Acyl carrier protein from bacteria poses an awkward chemical problem. It is small and acidic, and this site mixes exposed leucines and aromatic rings with serines, carboxylates and an arginine. A binder has to cover the greasy parts without burying the neighbouring charges unpaired.

Target sequence: METKFLEQFTELLEMEQPVKLNDIFREYENWDSLAYLSVISFVDEEYGIVIPREEFGKMKTVKDIIDYIAANS

The starting design was a helical minibinder of 79 residues: SERLALLRQMHASLKRFASEELGITDDEFYDMFTEPGALERILREKGVENSRLARELVRDVRRLKEAARRYVRDLRRNQ

Co-folded model of the target and the binder:
């Protein structure tokens, strides 16, 4: 799951370098409200999980997103 | 990709409209999507919450969200 998620996340945001688990995603140069919308929409469409804004606000790393998905699957 | 470029154009146009017509800063624009209740609060603080321009912004925010979901669905179909 983690390897596939990292590949999908990299494609989703069109990152120039592969996304890593410990990346702090808000520090990406291309992070903005569109990146936020894309990620939320992706998790919903791919995993059927709607991450509430308050819960997403607590997440810092890409791994935090993956851990949330695993806990709510 | 061409699909993401179109989505980015929609986002940039909306951001420009918000800034030029409603005085919404970049930080406020980000907060509108990411913090609960922020859209309504910001419009109230600007004194425009019941204006035609505020209704247009809200409608365009909804359209952007729908476009983002469509982009994601298109990506999944190519897997």
């Amino acid at each position: 799951m983690e390897t596939k998620f990292l590949e999908q996340f990299t494609e989703l945001l069109e990152m120039e370098q592969p996304v890593k688990l410990n990346d702090i995603f808000r520090e990406y140069e291309n992070w903005d409200s569109l990146a936020y919308l894309s990620v939320i929409s992706f998790v919903d469409e791919e995993y059927g999980i709607v991450i509430p804004r308050e819960e997403f606000g607590k997440m810092k790393t890409v791994k935090d997103i993956i851990d949330y998905i695993a806990a709510n699957s | 990709s061409e699909r993401l470029a179109l989505l980015r154009q929609m986002h940039a146009s909306l951001k420009r409209f918000a800034s030029e017509e409603l005085g919404i800063t970049d930080d406020e624009f980000y907060d509108m999507f990411t913090e609960p209740g922020a859209l309504e609060r910001i419009l109230r603080e600007k004194g425009v919450e019941n204006s035609r321009l505020a209704r247009e912004l809200v409608r365009d925010v909804r359209r952007l969200k729908e476009a983002a979901r469509r982009y994601v669905r298109d990506l999944r179909r190519n897997q």

All structures and mutation effects here were predicted by computer, and none was measured. Each mutant was built on the current lead and compared with it, and mutations always refer to the binder.

### Mutant 1: R69S

Taken on its own, R69S was predicted to disfavor binding strongly. On binder helix 4, R69 had formed salt bridges with target D44 and E45, whereas serine only grazed target S41 and E45. Binder R76 picked up a salt bridge to E45, but that did not compensate. Serine was probably too short to engage this part of the surface usefully.

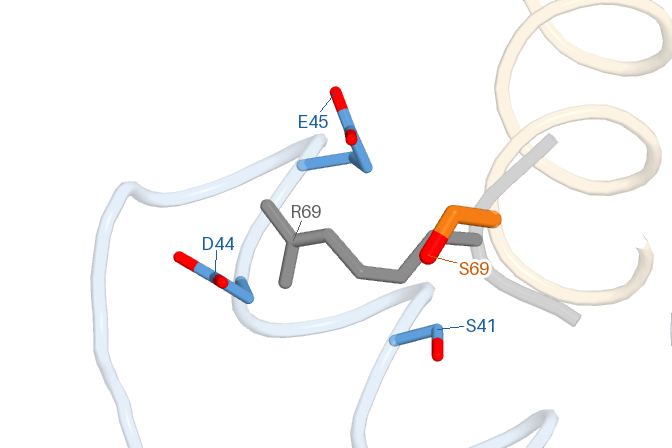
R69S near target S41, D44 and E45, with the old side chain gray, the new one orange and target residues blue. Throughout, dashed lines are the polar contacts of just the one model drawn; a bond that most other predictions lack is treated as absent in the text.

### Mutant 2: L4V

The L4V change hurt predicted binding and was dropped. Both side chains rested against target E14 from helix 1, so the local contacts did not explain the loss, although the distant hydrogen bond from binder Q79 to target Q8 disappeared. Valine's lower helix propensity may have contributed.

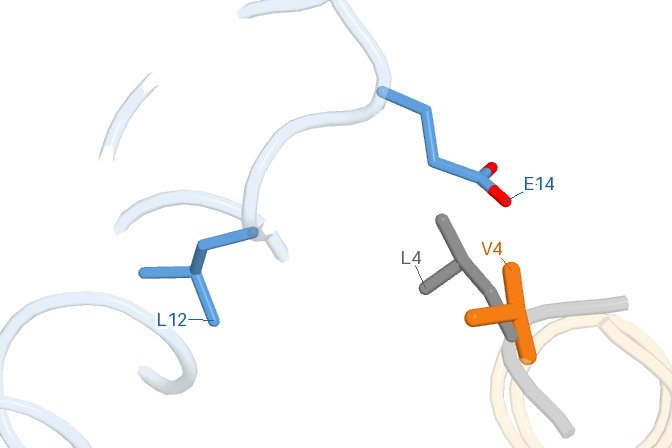
L4V beside target L12 and E14.

### Mutant 3: Q79Y

Here's my read on Q79Y: a loss in predicted affinity. The binder's terminal glutamine had hydrogen bonded to target Q8, while tyrosine lay against target E11 and hydrogen bonded there. Perhaps a ring on a flexible chain end gained too little from that exchange, and Q79 stayed.

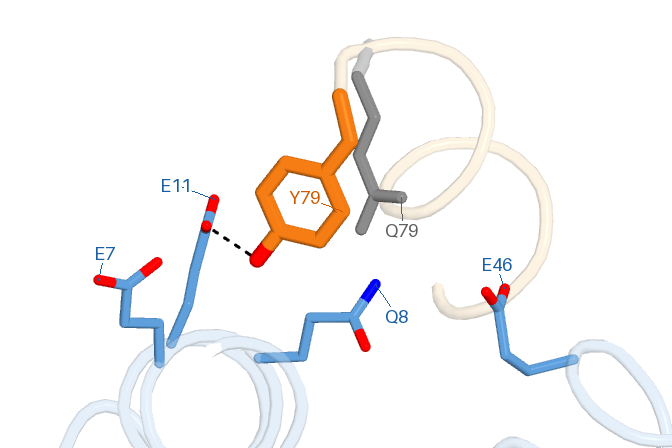
Q79Y with target E7, Q8, E11 and E46.

### Mutant 4: R8F

By itself, R8F appeared to weaken modelled binding severely. R8 on helix 1 had paired its charge with target E14 while leaning on target L34. With phenylalanine, the binder could not be placed reliably. I infer that this spot suited arginine's combination of a greasy stem and a charged tip.

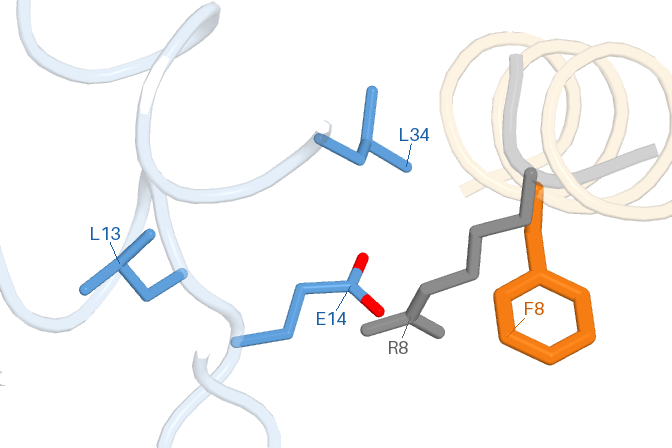
R8F with target L13, E14 and L34.

### Mutant 5: A68G, Y71Q, V72S

Combining A68G, Y71Q and V72S hurt predicted binding badly and left no trustworthy pose. On helix 4, A68 had skimmed target L37 and S41, Y71 had covered target L12 and hydrogen bonded to its backbone, and V72 had sat against target S41, F42 and E45. The set removed nonpolar surface and put glycine in a helix, both plausible costs, but I could not assign individual blame.

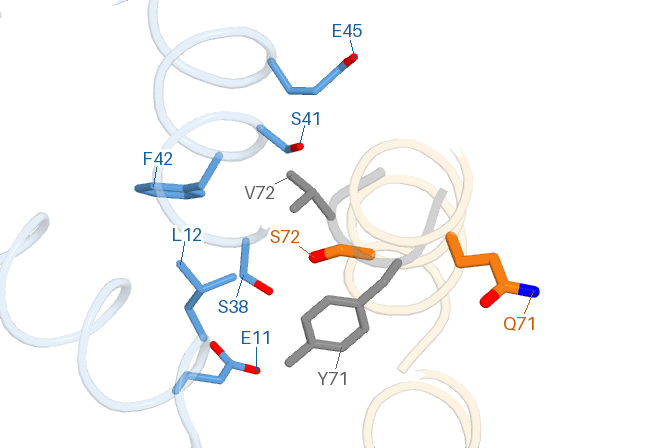
V72S and Y71Q laid onto the earlier design's pose, near target E11, L12, S41, F42 and E45.

### Mutant 6: L4M, T34M, V72T

My read on L4M, T34M and V72T together: a large drop in expected affinity. M4 still touched target E14, and M34 on helix 2 reached target R53 as well as Y36. T72 kept target S41 and F42 but lost E45. Elsewhere, binder Y30 stopped packing against target W31, and binder P36 left target R53. A hydroxyl beside the F42 ring, or crowding by M34, could have been responsible.

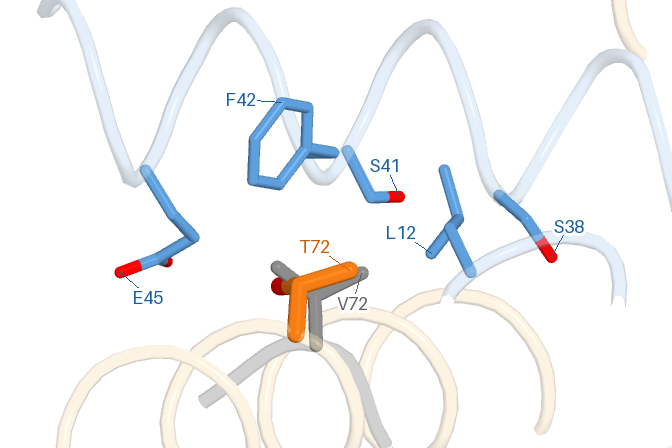
V72T among target L12, S38, S41, F42 and E45.

### Mutant 7: E35W

Taken alone, E35W was computed to disfavor binding heavily. Binder E35, in the loop after helix 2, had made a backbone hydrogen bond with target R53, while tryptophan found no lasting contact. Binder L64 also came off target L37, and binder Q79 lost its bond to target Q8. Since the original contact involved backbone, I suspect the bulky ring disturbed the loop or the binder's seating.

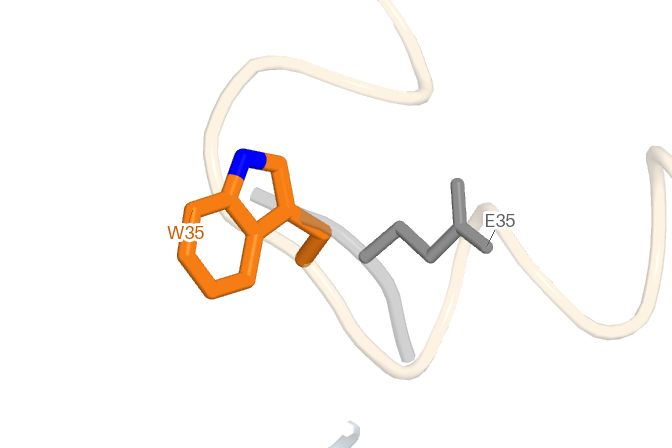
E35W with the old binder laid onto the new pose and no target residue close enough to draw.

### Mutant 8: S1H, F33D, V72H

The S1H, F33D and V72H changes greatly hurt modelled binding, and no dependable complex emerged. Binder S1 had hydrogen bonded to target E14, and F33 on helix 2 had covered target S33, Y36 and L37. Aspartate would put a charge on that largely nonpolar patch, and histidine might not fit valine's space beside target F42, though neither idea was tested separately.

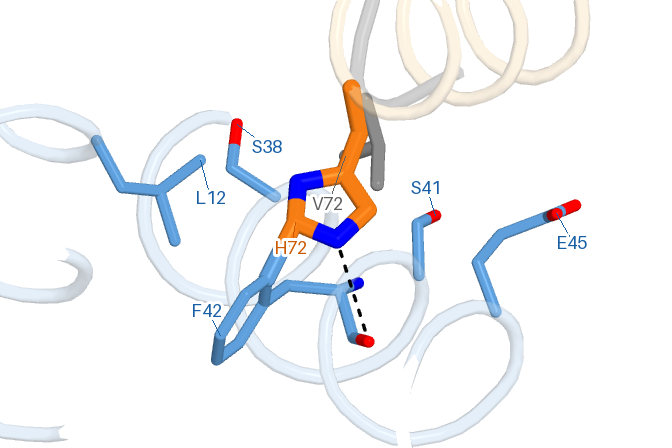
V72H with target L12, S38, S41, F42 and E45.

### Mutant 9: P36E

Here's how I read P36E: a large gain in predicted affinity. The binder's loop proline had simply rested against target R53, whereas glutamate formed a salt bridge with it. Binder R69 also gained packing against target E45. The likely lesson was that local charge matters, since even an acidic target can offer a partner for a carboxylate. This mutant became the current lead.

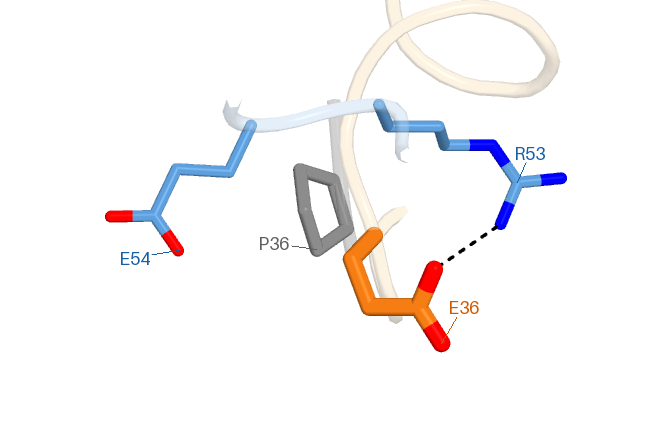
P36E beside target R53 and E54.

### Mutant 10: L57F

On its own, L57F appeared binding-neutral in the prediction. Neither side chain at this helix 4 position made sustained contact with the target, so the ring presumably had nothing to add. The current lead kept L57.

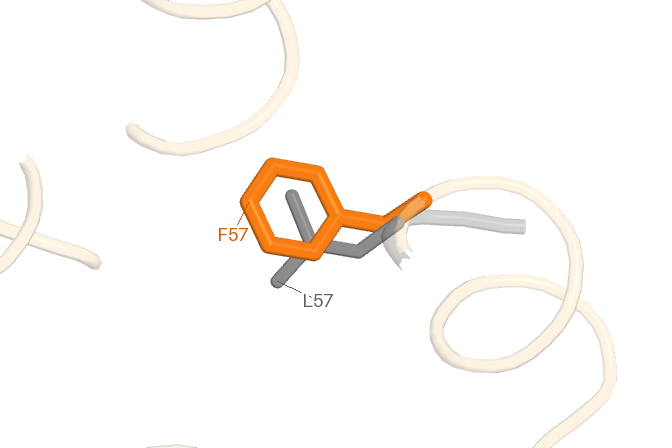
L57F, with no target residue near enough to draw.

### Mutant 11: F29N, Y30R, L75E

Changing F29N, Y30R and L75E at once hurt computed binding sharply and left the pose uncertain. On helix 2, F29 had only brushed target S33, but Y30 had lain across target W31, D32 and S33, hydrogen bonding to W31. L75 on helix 4 had contacted target E11 and L12. Losing the tyrosine ring or placing glutamate beside E11 could each have been costly.

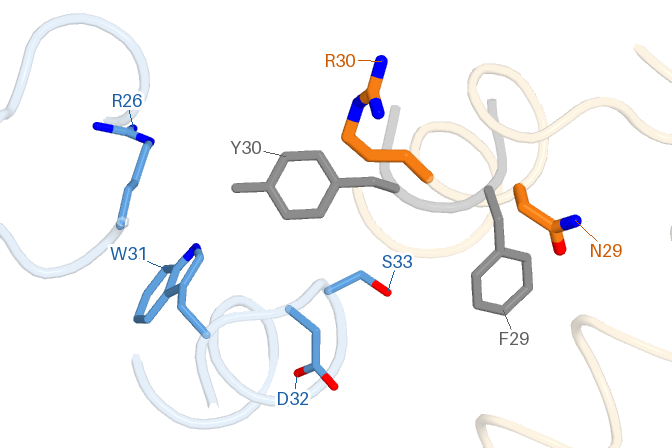
Y30R and F29N near target R26, W31, D32 and S33.

### Mutant 12: L4G, H11S, T34E

My take on L4G, H11S and T34E: a major loss of predicted affinity, with no credible docking arrangement. Binder L4 had touched target E14, and binder T34 had touched target Y36. H11 on helix 1 had fitted against target D32 and L34 while hydrogen bonding to S33. Shrinking the helix 1 side chains probably loosened that edge, but T34E could also have contributed.

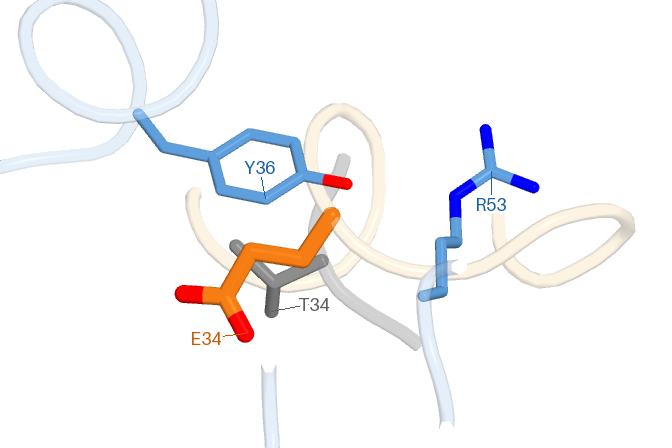
T34E laid onto the earlier design's pose, beside target Y36 and R53.

### Mutant 13: L7A, K65T, L75F

Taken together, L7A, K65T and L75F were predicted to favor binding. A7 on helix 1 retained contact with target L34. T65 on helix 4 stayed against target L37 while removing a positive charge near target R53. F75 kept leucine's contacts with target E11 and L12 and extended to Q8 and F42.

Binder A68, R69 and V72 also gained packing against target L37, S41 and S38, respectively, while binder S1 lost a hydrogen bond to target E14. Broader aromatic coverage and less repulsion may have seated helix 4 better, but no single mutation could claim the credit. All three joined P36E in the current lead.

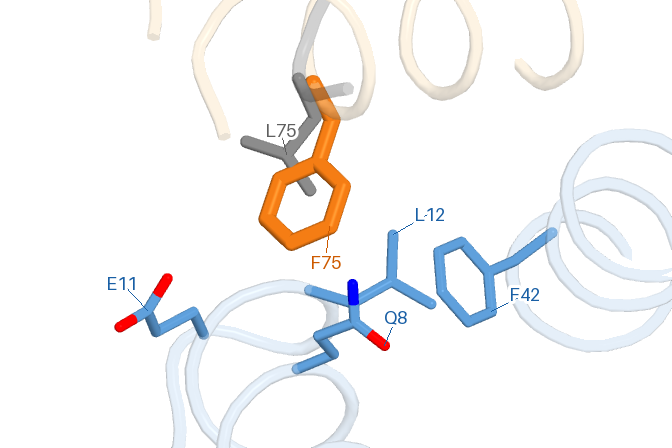
L75F with target Q8, E11, L12 and F42.

### Mutant 14: R69N

The R69N change was about neutral for predicted binding and was not kept. Asparagine gave up arginine's packing and its salt bridges to target D44 and E45, but hydrogen bonded to target S41. Binder R73 also lost packing against E45. Those bridges were therefore apparently dispensable here. The contrast with R69S might reflect the new hydrogen bond, or a lead better supported elsewhere.

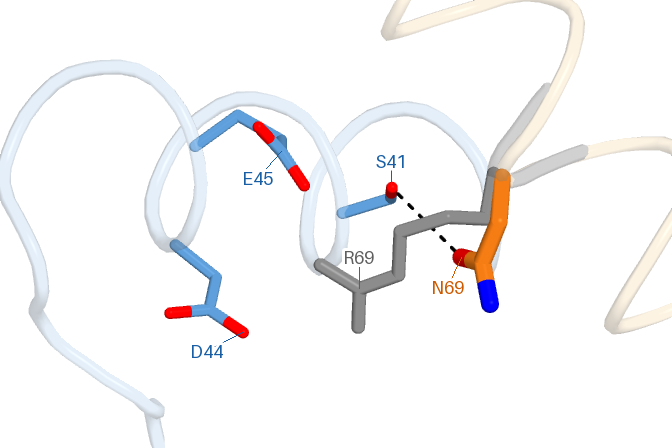
R69N near target S41, D44 and E45.

### Mutant 15: T34S

Here's my read on T34S: probably no real difference in modelled affinity. Serine still touched target Y36, and binder Y30 gained contact with that ring too. Threonine's methyl group seemed unnecessary, but T34 remained.

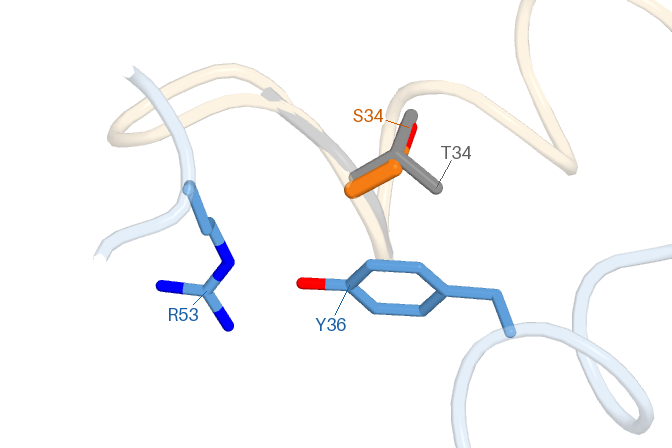
T34S beside target Y36 and R53.

### Mutant 16: E36Q

In isolation, E36Q appeared to leave computed binding about the same, so binder E36 stayed. Glutamine still lay against target R53, with a hydrogen bond replacing the salt bridge. This refined the lesson of P36E: a polar partner able to reach R53, or simply the removal of proline, may have mattered more than charge.

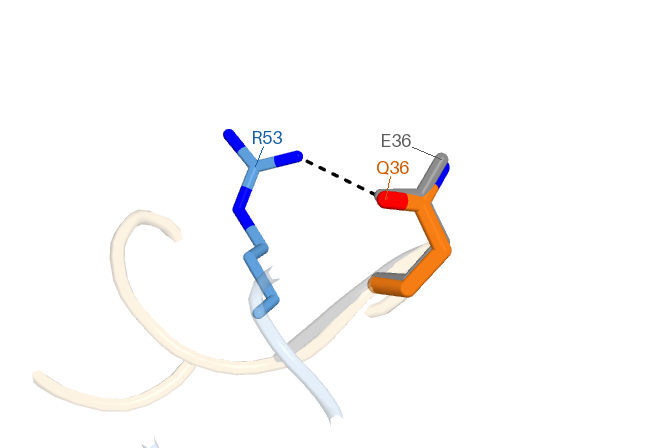
E36Q beside target R53.

### The final design and what this target wants

The best design carried L7A, P36E, K65T and L75F. Its interface was confidently modelled, and its predicted binding was far better than that of the starting design.

Final sequence: SERLALARQMHASLKRFASEELGITDDEFYDMFTEEGALERILREKGVENSRLARELVRDVRRLTEAARRYVRDFRRNQ

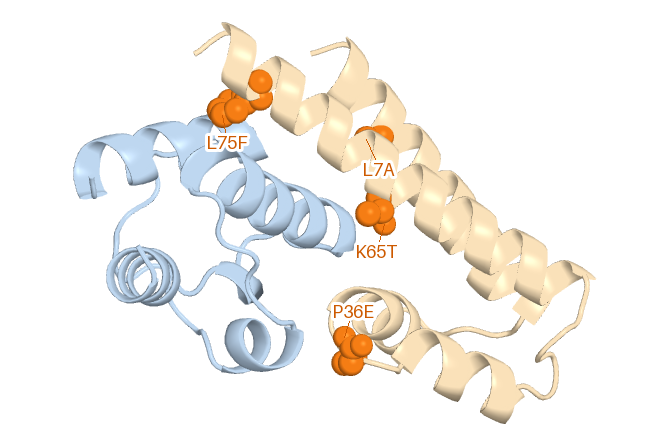
The final complex, with the target pale blue, the binder pale orange and side chains that differ from the start as orange spheres.

The predictions favored a largely nonpolar face on binder helix 4, with L64, T65 and A68 over target L37, and Y71, V72 and F75 across target L12 and F42. Alongside it, binder R69, R73 and R76 met target D44, E45 and E46, although asparagine also served at position 69.

On helix 1, the favored arrangement had leucine at 4 and arginine at 8 against target E14, with H11 bonded to target S33. On helix 2, it had aromatics at 30 and 33 over the target stretch from W31 to L37, and threonine or serine at 34. Near target R53, the predictions favored glutamate or glutamine at binder position 36, and possibly an uncharged residue at 65.

The single mutations they argued against were L4V, R8F, E35W, R69S and Q79Y, so adding a ring was no general remedy. They also disfavored combinations that shrank the helix 1 contacts or put polar or charged groups in place of the packing residues at binder positions 30, 33, 71, 72 and 75, though those mutations were only ever tried in groups.